# Fitting an antibody to the helix and strands of a DUF3892 protein

How can one antibody cover oily side chains while also satisfying the polar groups beside them? That is the problem posed by this site on the DUF3892 domain-containing protein of Blastochloris viridis, where aromatic rings lie close to charged residues and exposed backbone. Burying a ring is usually favorable, but a polar group stripped of water needs a new partner.

Target sequence: MAEYQVTHIRLSNGTTHQHITQLAIGGQWYTRQQVVDFIRSGHSFYTQVYGGSKTYLKVVDATPPYVQTFANNTPTDNLLSLPKAA

Starting antibody variable domains: VH: QVQLQQPGAELVMPGASVKLSCKASGYSITSSASHWVKQRPGEGLEWIGEIVTMFDTINDNQKFKGKATLTVDKSSSTAYMQLSSLTSEDSAVYYCARRFLSEDGTSSGYYWGQGTSVTVSS VL: DIQMTQSPSSLSASLGGKVTITCKASQDIDNFVAWYQHKPGKGPRLLIHYTSLLQPGIPSRFSGSGSGRDYSFSISNLEPVDIATYYCLQSRKQRTFGAGTKLELK

Structure prediction before any mutation:
Amino acid sequence: MAEYQVTHIRLSNGTTHQHITQLAIGGQWYTRQQVVDFIRSGHSFYTQVYGGSKTYLKVVDATPPYVQTFANNTPTDNLLSLPKAA
Amino acid sequence: QVQLQQPGAELVMPGASVKLSCKASGYSITSSASHWVKQRPGEGLEWIGEIVTMFDTINDNQKFKGKATLTVDKSSSTAYMQLSSLTSEDSAVYYCARRFLSEDGTSSGYYWGQGTSVTVSS
Amino acid sequence: DIQMTQSPSSLSASLGGKVTITCKASQDIDNFVAWYQHKPGKGPRLLIHYTSLLQPGIPSRFSGSGSGRDYSFSISNLEPVDIATYYCLQSRKQRTFGAGTKLELK
């Protein structure tokens, strides 16, 4: 299965993971809902900095669902620390 | 409303190839993925592969490498699977499925074709 | 490859009853399981994905549960339209189906 690297995020009306509304993959922008749907169907998305380890996204089951990176079943800020675009 | 169209039946000779189609009807939609499934007579479902058009990637079942080739024509909203070097083991019903995601990302769904029955005869 | 061992291979049940079908994966699949209904002459129909999430339009009498390697699918208040073969599918790795469960009504 292919794995997809997230490189940038967009936020709307806030600064937390719940406020990430779009994610950049392969130079194109995708909505949070698109990424959530793909994760739930078995596709993997990750962040990776400085040639380091991949940190994978999981869906957090909220209303609405959102995404966050996890390591060893512990949430991390790797996704929220990505470069942000307007 | 998305509807998928597959030809009902194909009768082909051993050693030949066949290209199966799966057309989404009448809509300016963005398909996020297309999937193919095989079912031999009296047997269960078997996953062949997936082409993820959103990311331009193919995820194949290793069993079907060299047998099945997946493509998509985005302009006609048609997914294709070509089966090569046909043998009696390839006689089966082949289902396509497509994940639909609206352009604004607010709706999604999975749609399945009714299947194409491929018969490889001697 | 991850093997999905689906049980039972067939079962009979009465209208209004409840049935449960199980799938055991050969390794932990982290809830990446879907359940499909397949009727002859029709395409498969996705009922549940990610263990327990019902697809839009699927009645709540269909349910799924499980974790790790062990997953279950249940239909309550059985109706004649539920006569079909049911399959689990894992998507943790290269997708594989269970062998299927043929449901008949008595």

All structures and binding outcomes here are computed, and none has been checked by experiment. HC and LC denote the antibody's heavy and light chains, each numbered sequentially.

At the start, HC CDR-H2 covers target Tyr4, Tyr30 and Phe38 and reaches the target's N-terminus. CDR-H3 meets the target helix that carries Gln34, Asp37, Phe38 and Ser41, while the LC sits around the end of that helix. Each round alters the best design so far, called the reference, and is judged against it.

## CDR-H3 and CDR-L2 around the helix

Round 1 makes HC S107R in CDR-H3, where the serine has no lasting contact with the target. Compared with the starting design, the substitution is predicted to enhance affinity, and it enters the reference. The arginine finds no consistent partner either, so direct contacts do not explain the gain.

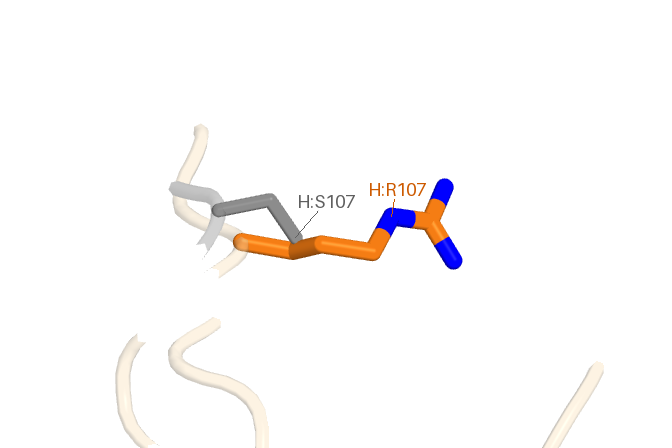
HC S107R is shown with the old side chain gray and the new one orange; target residues, blue in these close-ups, are too distant to appear here. Throughout, dashed lines are the polar contacts of just the one model drawn; only those that persist from model to model count as bonds in the text.

Round 2 makes LC Y50F in CDR-L2, removing the hydroxyl from a tyrosine that rests against target Arg40. In a word, the prediction is worse, and the tyrosine stays. Phenylalanine still meets Arg40, while elsewhere HC Leu101 loses contact with target Phe38. Since the ring keeps its partner, the hydroxyl probably contributes something of its own.

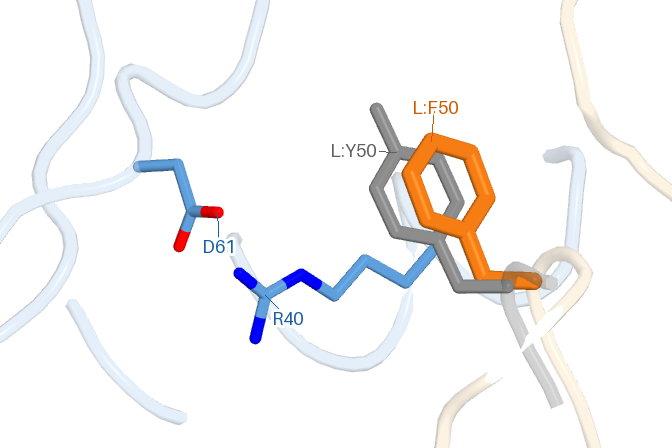
LC Y50F is shown with target Arg40 and Asp61.

## The target backbone at Ala2 and Ser41

Round 3 makes HC N59H in CDR-H2. The asparagine lies against target Met1 and hydrogen-bonds to the backbone of target Ala2. Predicted binding is far lower, and the reference is unchanged. The variant cannot be placed reliably on the target, so its contacts are unknown. One plausible reason is that a histidine ring cannot reproduce the geometry of the small amide's bond.

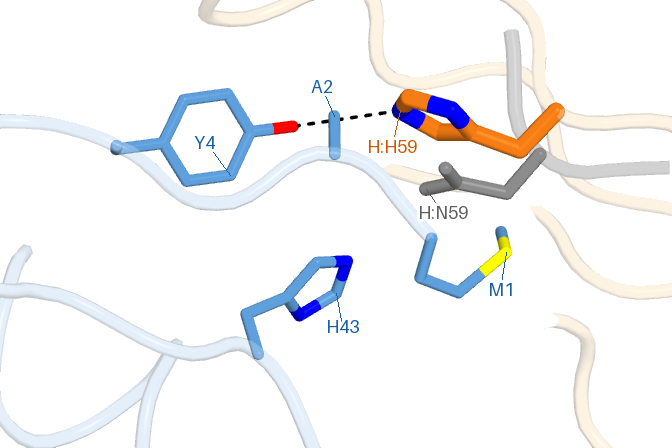
HC N59H is shown with target Met1, Ala2, Tyr4 and His43.

Round 4 combines LC Y50F with LC R95Y. The original tyrosine touches target Arg40, and the CDR-L3 arginine donates a hydrogen bond to the backbone of target Ser41. The effect on predicted binding is strongly negative, and neither substitution is kept. Again, no dependable model of the complex emerges. Y50F alone is less damaging, which suggests that replacing the arginine adds to the cost.

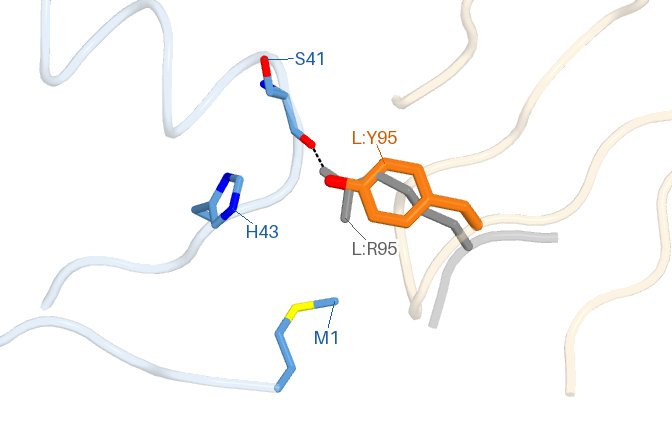
LC R95Y is shown with target Met1, Ser41 and His43.

## The aromatic patch at target Phe38 and Tyr4

Round 5 makes HC A33V in CDR-H1, where the alanine has no regular contact with the target. The computed verdict is stabilizing for binding, and the valine is carried forward. It reaches target Phe38, while HC Arg99 gains contact with target Asp37 and LC His49 with target Arg40. The added methyl groups probably fill spare room beside the aromatic ring, burying nonpolar surface with little loss of flexibility.

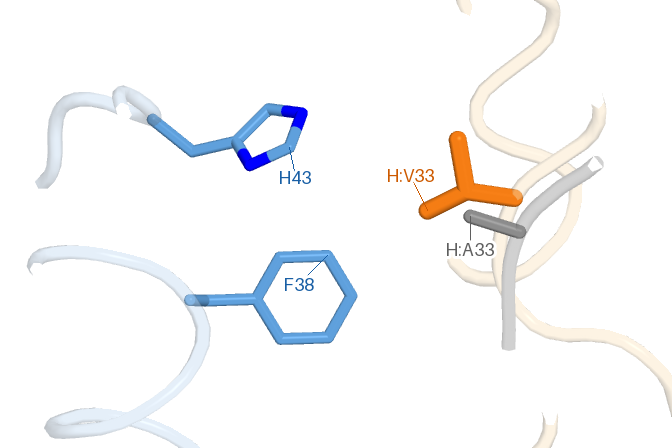
HC A33V is shown with target Phe38 and His43.

Round 6 makes HC T57L in CDR-H2. The threonine nestles against target Ala2 and Tyr4 and hydrogen-bonds to the latter. Compared with the reference, T57L is predicted to reduce affinity sharply, so it is dropped. The bound arrangement is too uncertain to interpret. Leucine is larger and has no hydroxyl, so crowding and loss of the bond are both reasonable suspects.

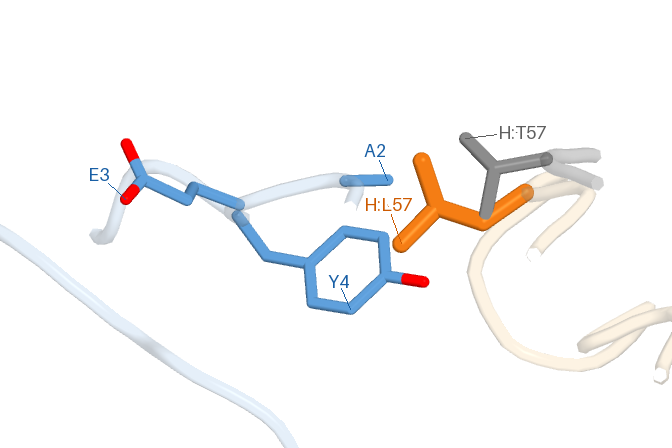
HC T57L, overlaid on the earlier design's pose, is shown with target Ala2, Glu3 and Tyr4.

## The helix face from target Gln34 to Ser41

Round 7 makes HC S102N in CDR-H3, at a serine that only grazes target Gln34. The prediction is best summed up as neutral, and the reference stands. Asparagine makes no persistent contact. The backbone of HC Gly105 gains a hydrogen bond to Gln34, while HC Arg99 loses its contact with target Asp37 and its bond to target Ser41. These shifts may roughly cancel.

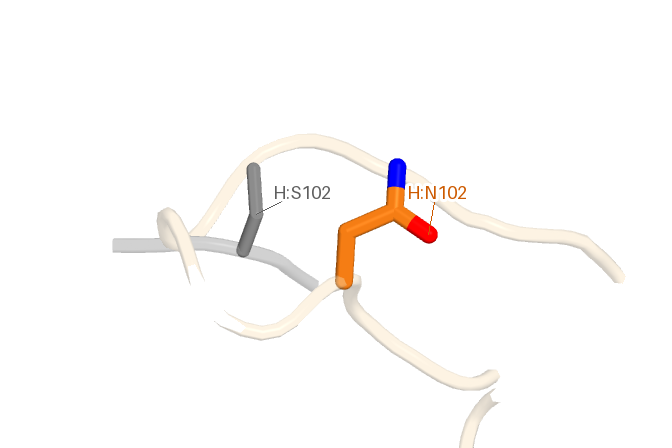
HC S102N is shown with no target residue near enough to draw.

Round 8 pairs HC R99F in CDR-H3 with LC L53V in CDR-L2. The arginine touches target Asp37 and hydrogen-bonds to target Ser41, and the leucine leans on target Arg40. For this pair, predicted binding is higher, and both join the reference.

HC Phe99 lies across target Asp37, Phe38 and Ser41, and LC Val53 still meets Arg40. HC Val33 now reaches target His43, HC Leu101 reaches target Tyr30, and HC Ser108 bonds to Asp37. Meanwhile HC Met54 parts from Tyr30, and HC Phe55 from target Phe45. A flat ring may cover this stretch of helix better than a flexible, charged chain, but neither substitution is tested alone, so the credit belongs to the pair.

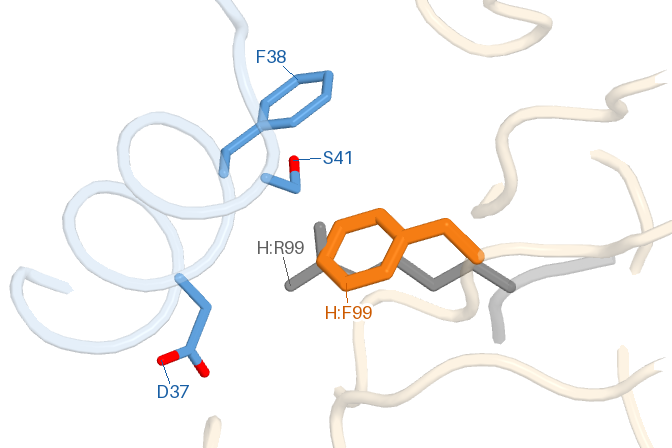
HC R99F is shown with target Asp37, Phe38 and Ser41.

Round 9 makes HC S102F and HC D104S in CDR-H3. The serine now bonds to target Gln34 through its backbone, while the aspartate has no settled target partner. The effect on modelled binding is neutral, and the pair is not adopted. HC Phe102 merely brushes Gln34, and HC Ser104 stays unengaged. Together with round 7, this suggests that these side chains contribute little to the interface.

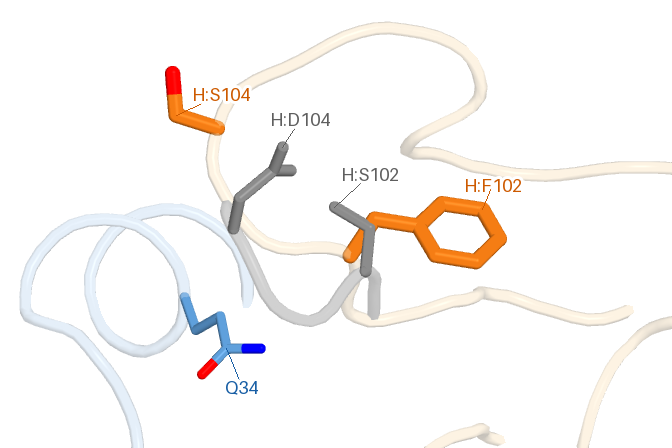
HC S102F and HC D104S are shown with target Gln34.

Round 10 makes HC Y110R, replacing a CDR-H3 tyrosine that sits against target Ser41. The predicted verdict is strongly destabilizing for binding, so the tyrosine remains. Arginine only skims target Asp37 and Ser41. HC Phe55 regains target Phe45, but the contacts that HC Val33, Leu101 and Ser108 acquire in round 8 disappear. The ring may brace the surrounding interface, and a positive charge near Asp37 does not appear to compensate.

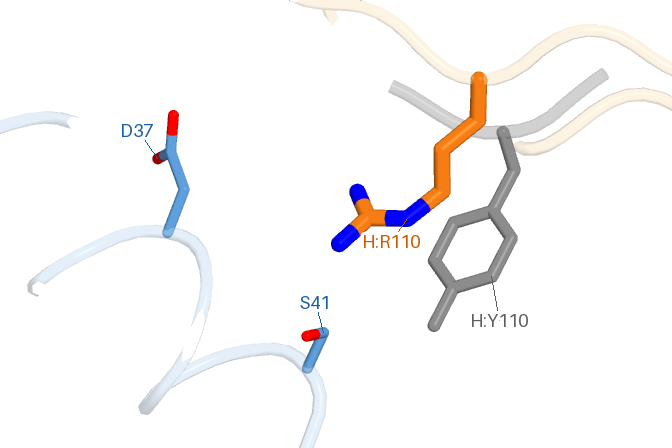
HC Y110R is shown with target Asp37 and Ser41.

Round 11 combines HC S108A with LC R95W. The serine touches and hydrogen-bonds to target Asp37, and the arginine bonds to the backbone of target Ser41. Relative to the reference, the pair is predicted to reduce affinity and is set aside. Alanine keeps the Asp37 contact without the bond, and tryptophan finds no stable partner, although HC Phe55 regains target Phe45. Either missing hydrogen bond could account for the decline.

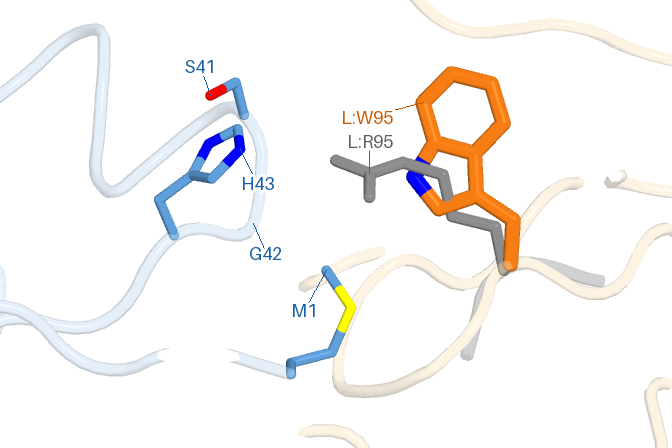
LC R95W is shown with target Met1, Ser41, Gly42 and His43.

## CDR-H2 against the target's rings

Round 12 makes HC V52F, at a valine that now touches target Tyr4. In short, the prediction is much worse, and valine is retained. Phenylalanine contacts target Tyr4, Phe38 and His43, while target Tyr30 gains HC Met54 and loses HC Leu101. The broader contact does not explain the result. Perhaps the ring is too bulky for this space and forces neighboring loops into a poorer fit.

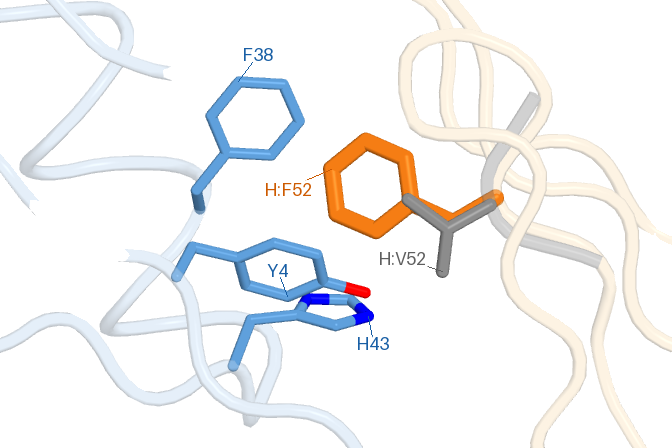
HC V52F is shown with target Tyr4, Phe38 and His43.

Round 13 makes HC F55W and HC N59K. The phenylalanine sits among target Tyr4, Ile25, Tyr30 and Phe38, and the asparagine touches target Met1 and bonds to the Ala2 backbone. Computed binding is far lower, and both are discarded. Tryptophan keeps the ring's partners and adds target Phe45, whereas lysine keeps Met1 but loses the bond. Round 3 makes the loss of asparagine a likely cause, though tryptophan cannot be cleared.

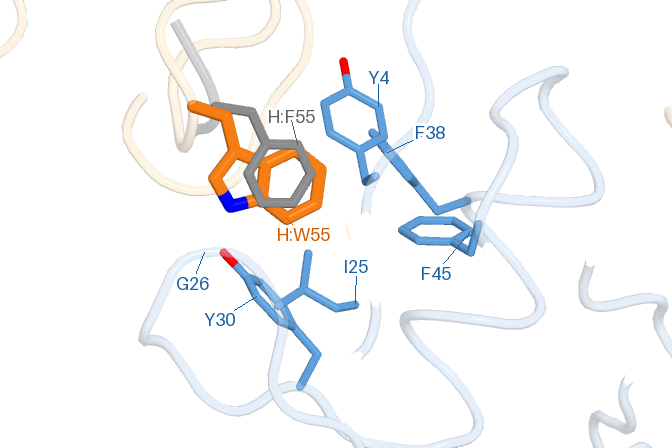
HC F55W is shown with target Tyr4, Ile25, Gly26, Tyr30, Phe38 and Phe45.

## The end of the helix and the light-chain rim

Round 14 makes LC R95K, exchanging the arginine that bonds to the target Ser41 backbone for another positive residue. The expected effect on binding is negative, so arginine stays. Lysine scarcely reaches Ser41. Several HC contacts also rearrange: Val52 and Phe55 pick up target Phe38 and Phe45, respectively, while Val33 and Leu101 lose target His43 and Tyr30. Charge alone seems insufficient. A need for arginine's reach and hydrogen-bonding geometry would fit the tyrosine and tryptophan variants too.

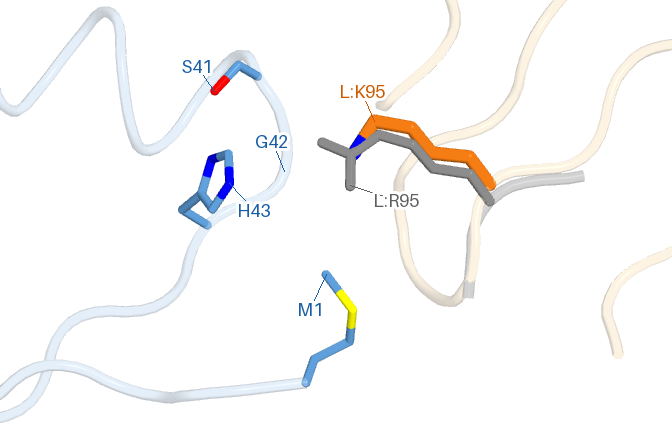
LC R95K is shown with target Met1, Ser41, Gly42 and His43.

Round 15 makes LC F32Y in CDR-L1, where the phenylalanine lies against target Ile39 and Gly42. The modelled verdict is stabilizing for binding, and this variant becomes the reference. Tyrosine preserves those contacts, touches target His43 and hydrogen-bonds to its backbone. Elsewhere, HC Val52 gains target Phe38, HC Phe55 gains target Phe45, and LC Asp30 gains target Lys58. The likely advantage is a hydroxyl that satisfies the loop's backbone without sacrificing the ring's fit.

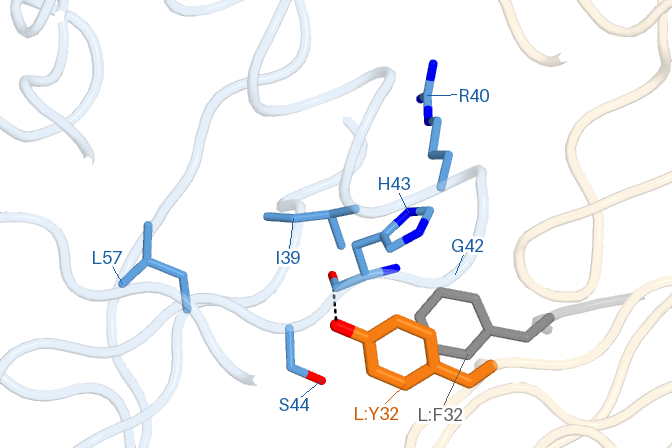
LC F32Y is shown with target Ile39, Arg40, Gly42, His43, Ser44 and Leu57.

Round 16 pairs HC F100V in CDR-H3 with LC N31K in CDR-L1. Neither original residue contacts the target consistently. Against the reference, the pair is predicted to reduce affinity and is not kept. Lysine forms a salt bridge with target Asp61, while valine makes no lasting contact. Among other shifts, HC Phe99 loses target Phe38, HC Leu101 trades target Tyr30 for Asp37 and Phe38, and HC Ser102 loses its backbone bond to target Gln34. HC Phe100 may support the shape of CDR-H3, but the two effects cannot be separated.

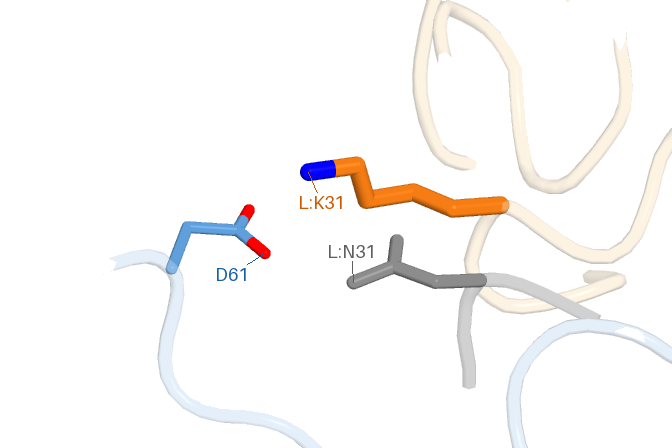
LC N31K is shown with target Asp61.

## The whole interface

The best design is the reference from round 15, which carries HC A33V, R99F and S107R with LC F32Y and L53V. It is predicted to bind far better than the starting antibody, and its interface is modelled with confidence.

Final sequence: VH: QVQLQQPGAELVMPGASVKLSCKASGYSITSSVSHWVKQRPGEGLEWIGEIVTMFDTINDNQKFKGKATLTVDKSSSTAYMQLSSLTSEDSAVYYCARFFLSEDGTRSGYYWGQGTSVTVSS VL: DIQMTQSPSSLSASLGGKVTITCKASQDIDNYVAWYQHKPGKGPRLLIHYTSVLQPGIPSRFSGSGSGRDYSFSISNLEPVDIATYYCLQSRKQRTFGAGTKLELK

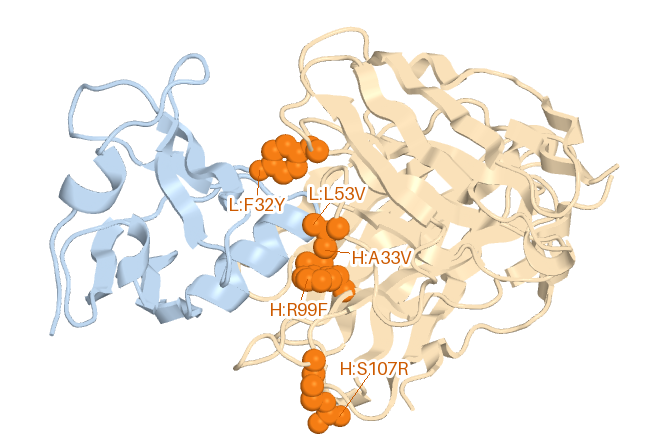
The final complex is shown with the target pale blue, the antibody pale orange and the side chains that differ from the start as orange spheres.

The predictions favor closely fitted nonpolar side chains around target Phe38: valines at HC 33 and 52, and phenylalanine at HC 55 among the target's rings. Along the helix they favor HC Tyr110 and HC Phe99, the latter introduced only together with LC Val53.

Around this core, they favor precisely placed hydrogen bonds. HC Thr57 pairs with target Tyr4, and HC Ser108 with target Asp37, though that serine is never tested alone. Other side chains engage the target's backbone: HC Asn59 at Ala2, LC Arg95 at Ser41 and Gly42, and LC Tyr32 at His43. In the final model LC Tyr50 also bonds to the backbone of target Val59, which may explain the preference for its hydroxyl.

HC 102 and 104 appear tolerant, and arginine is favored at HC 107 for no visible reason. The predictions argue against a large ring at HC 52, arginine at HC 110, and substitutions that give up the hydrogen bonds of HC Thr57, HC Asn59, LC Tyr50 or LC Arg95.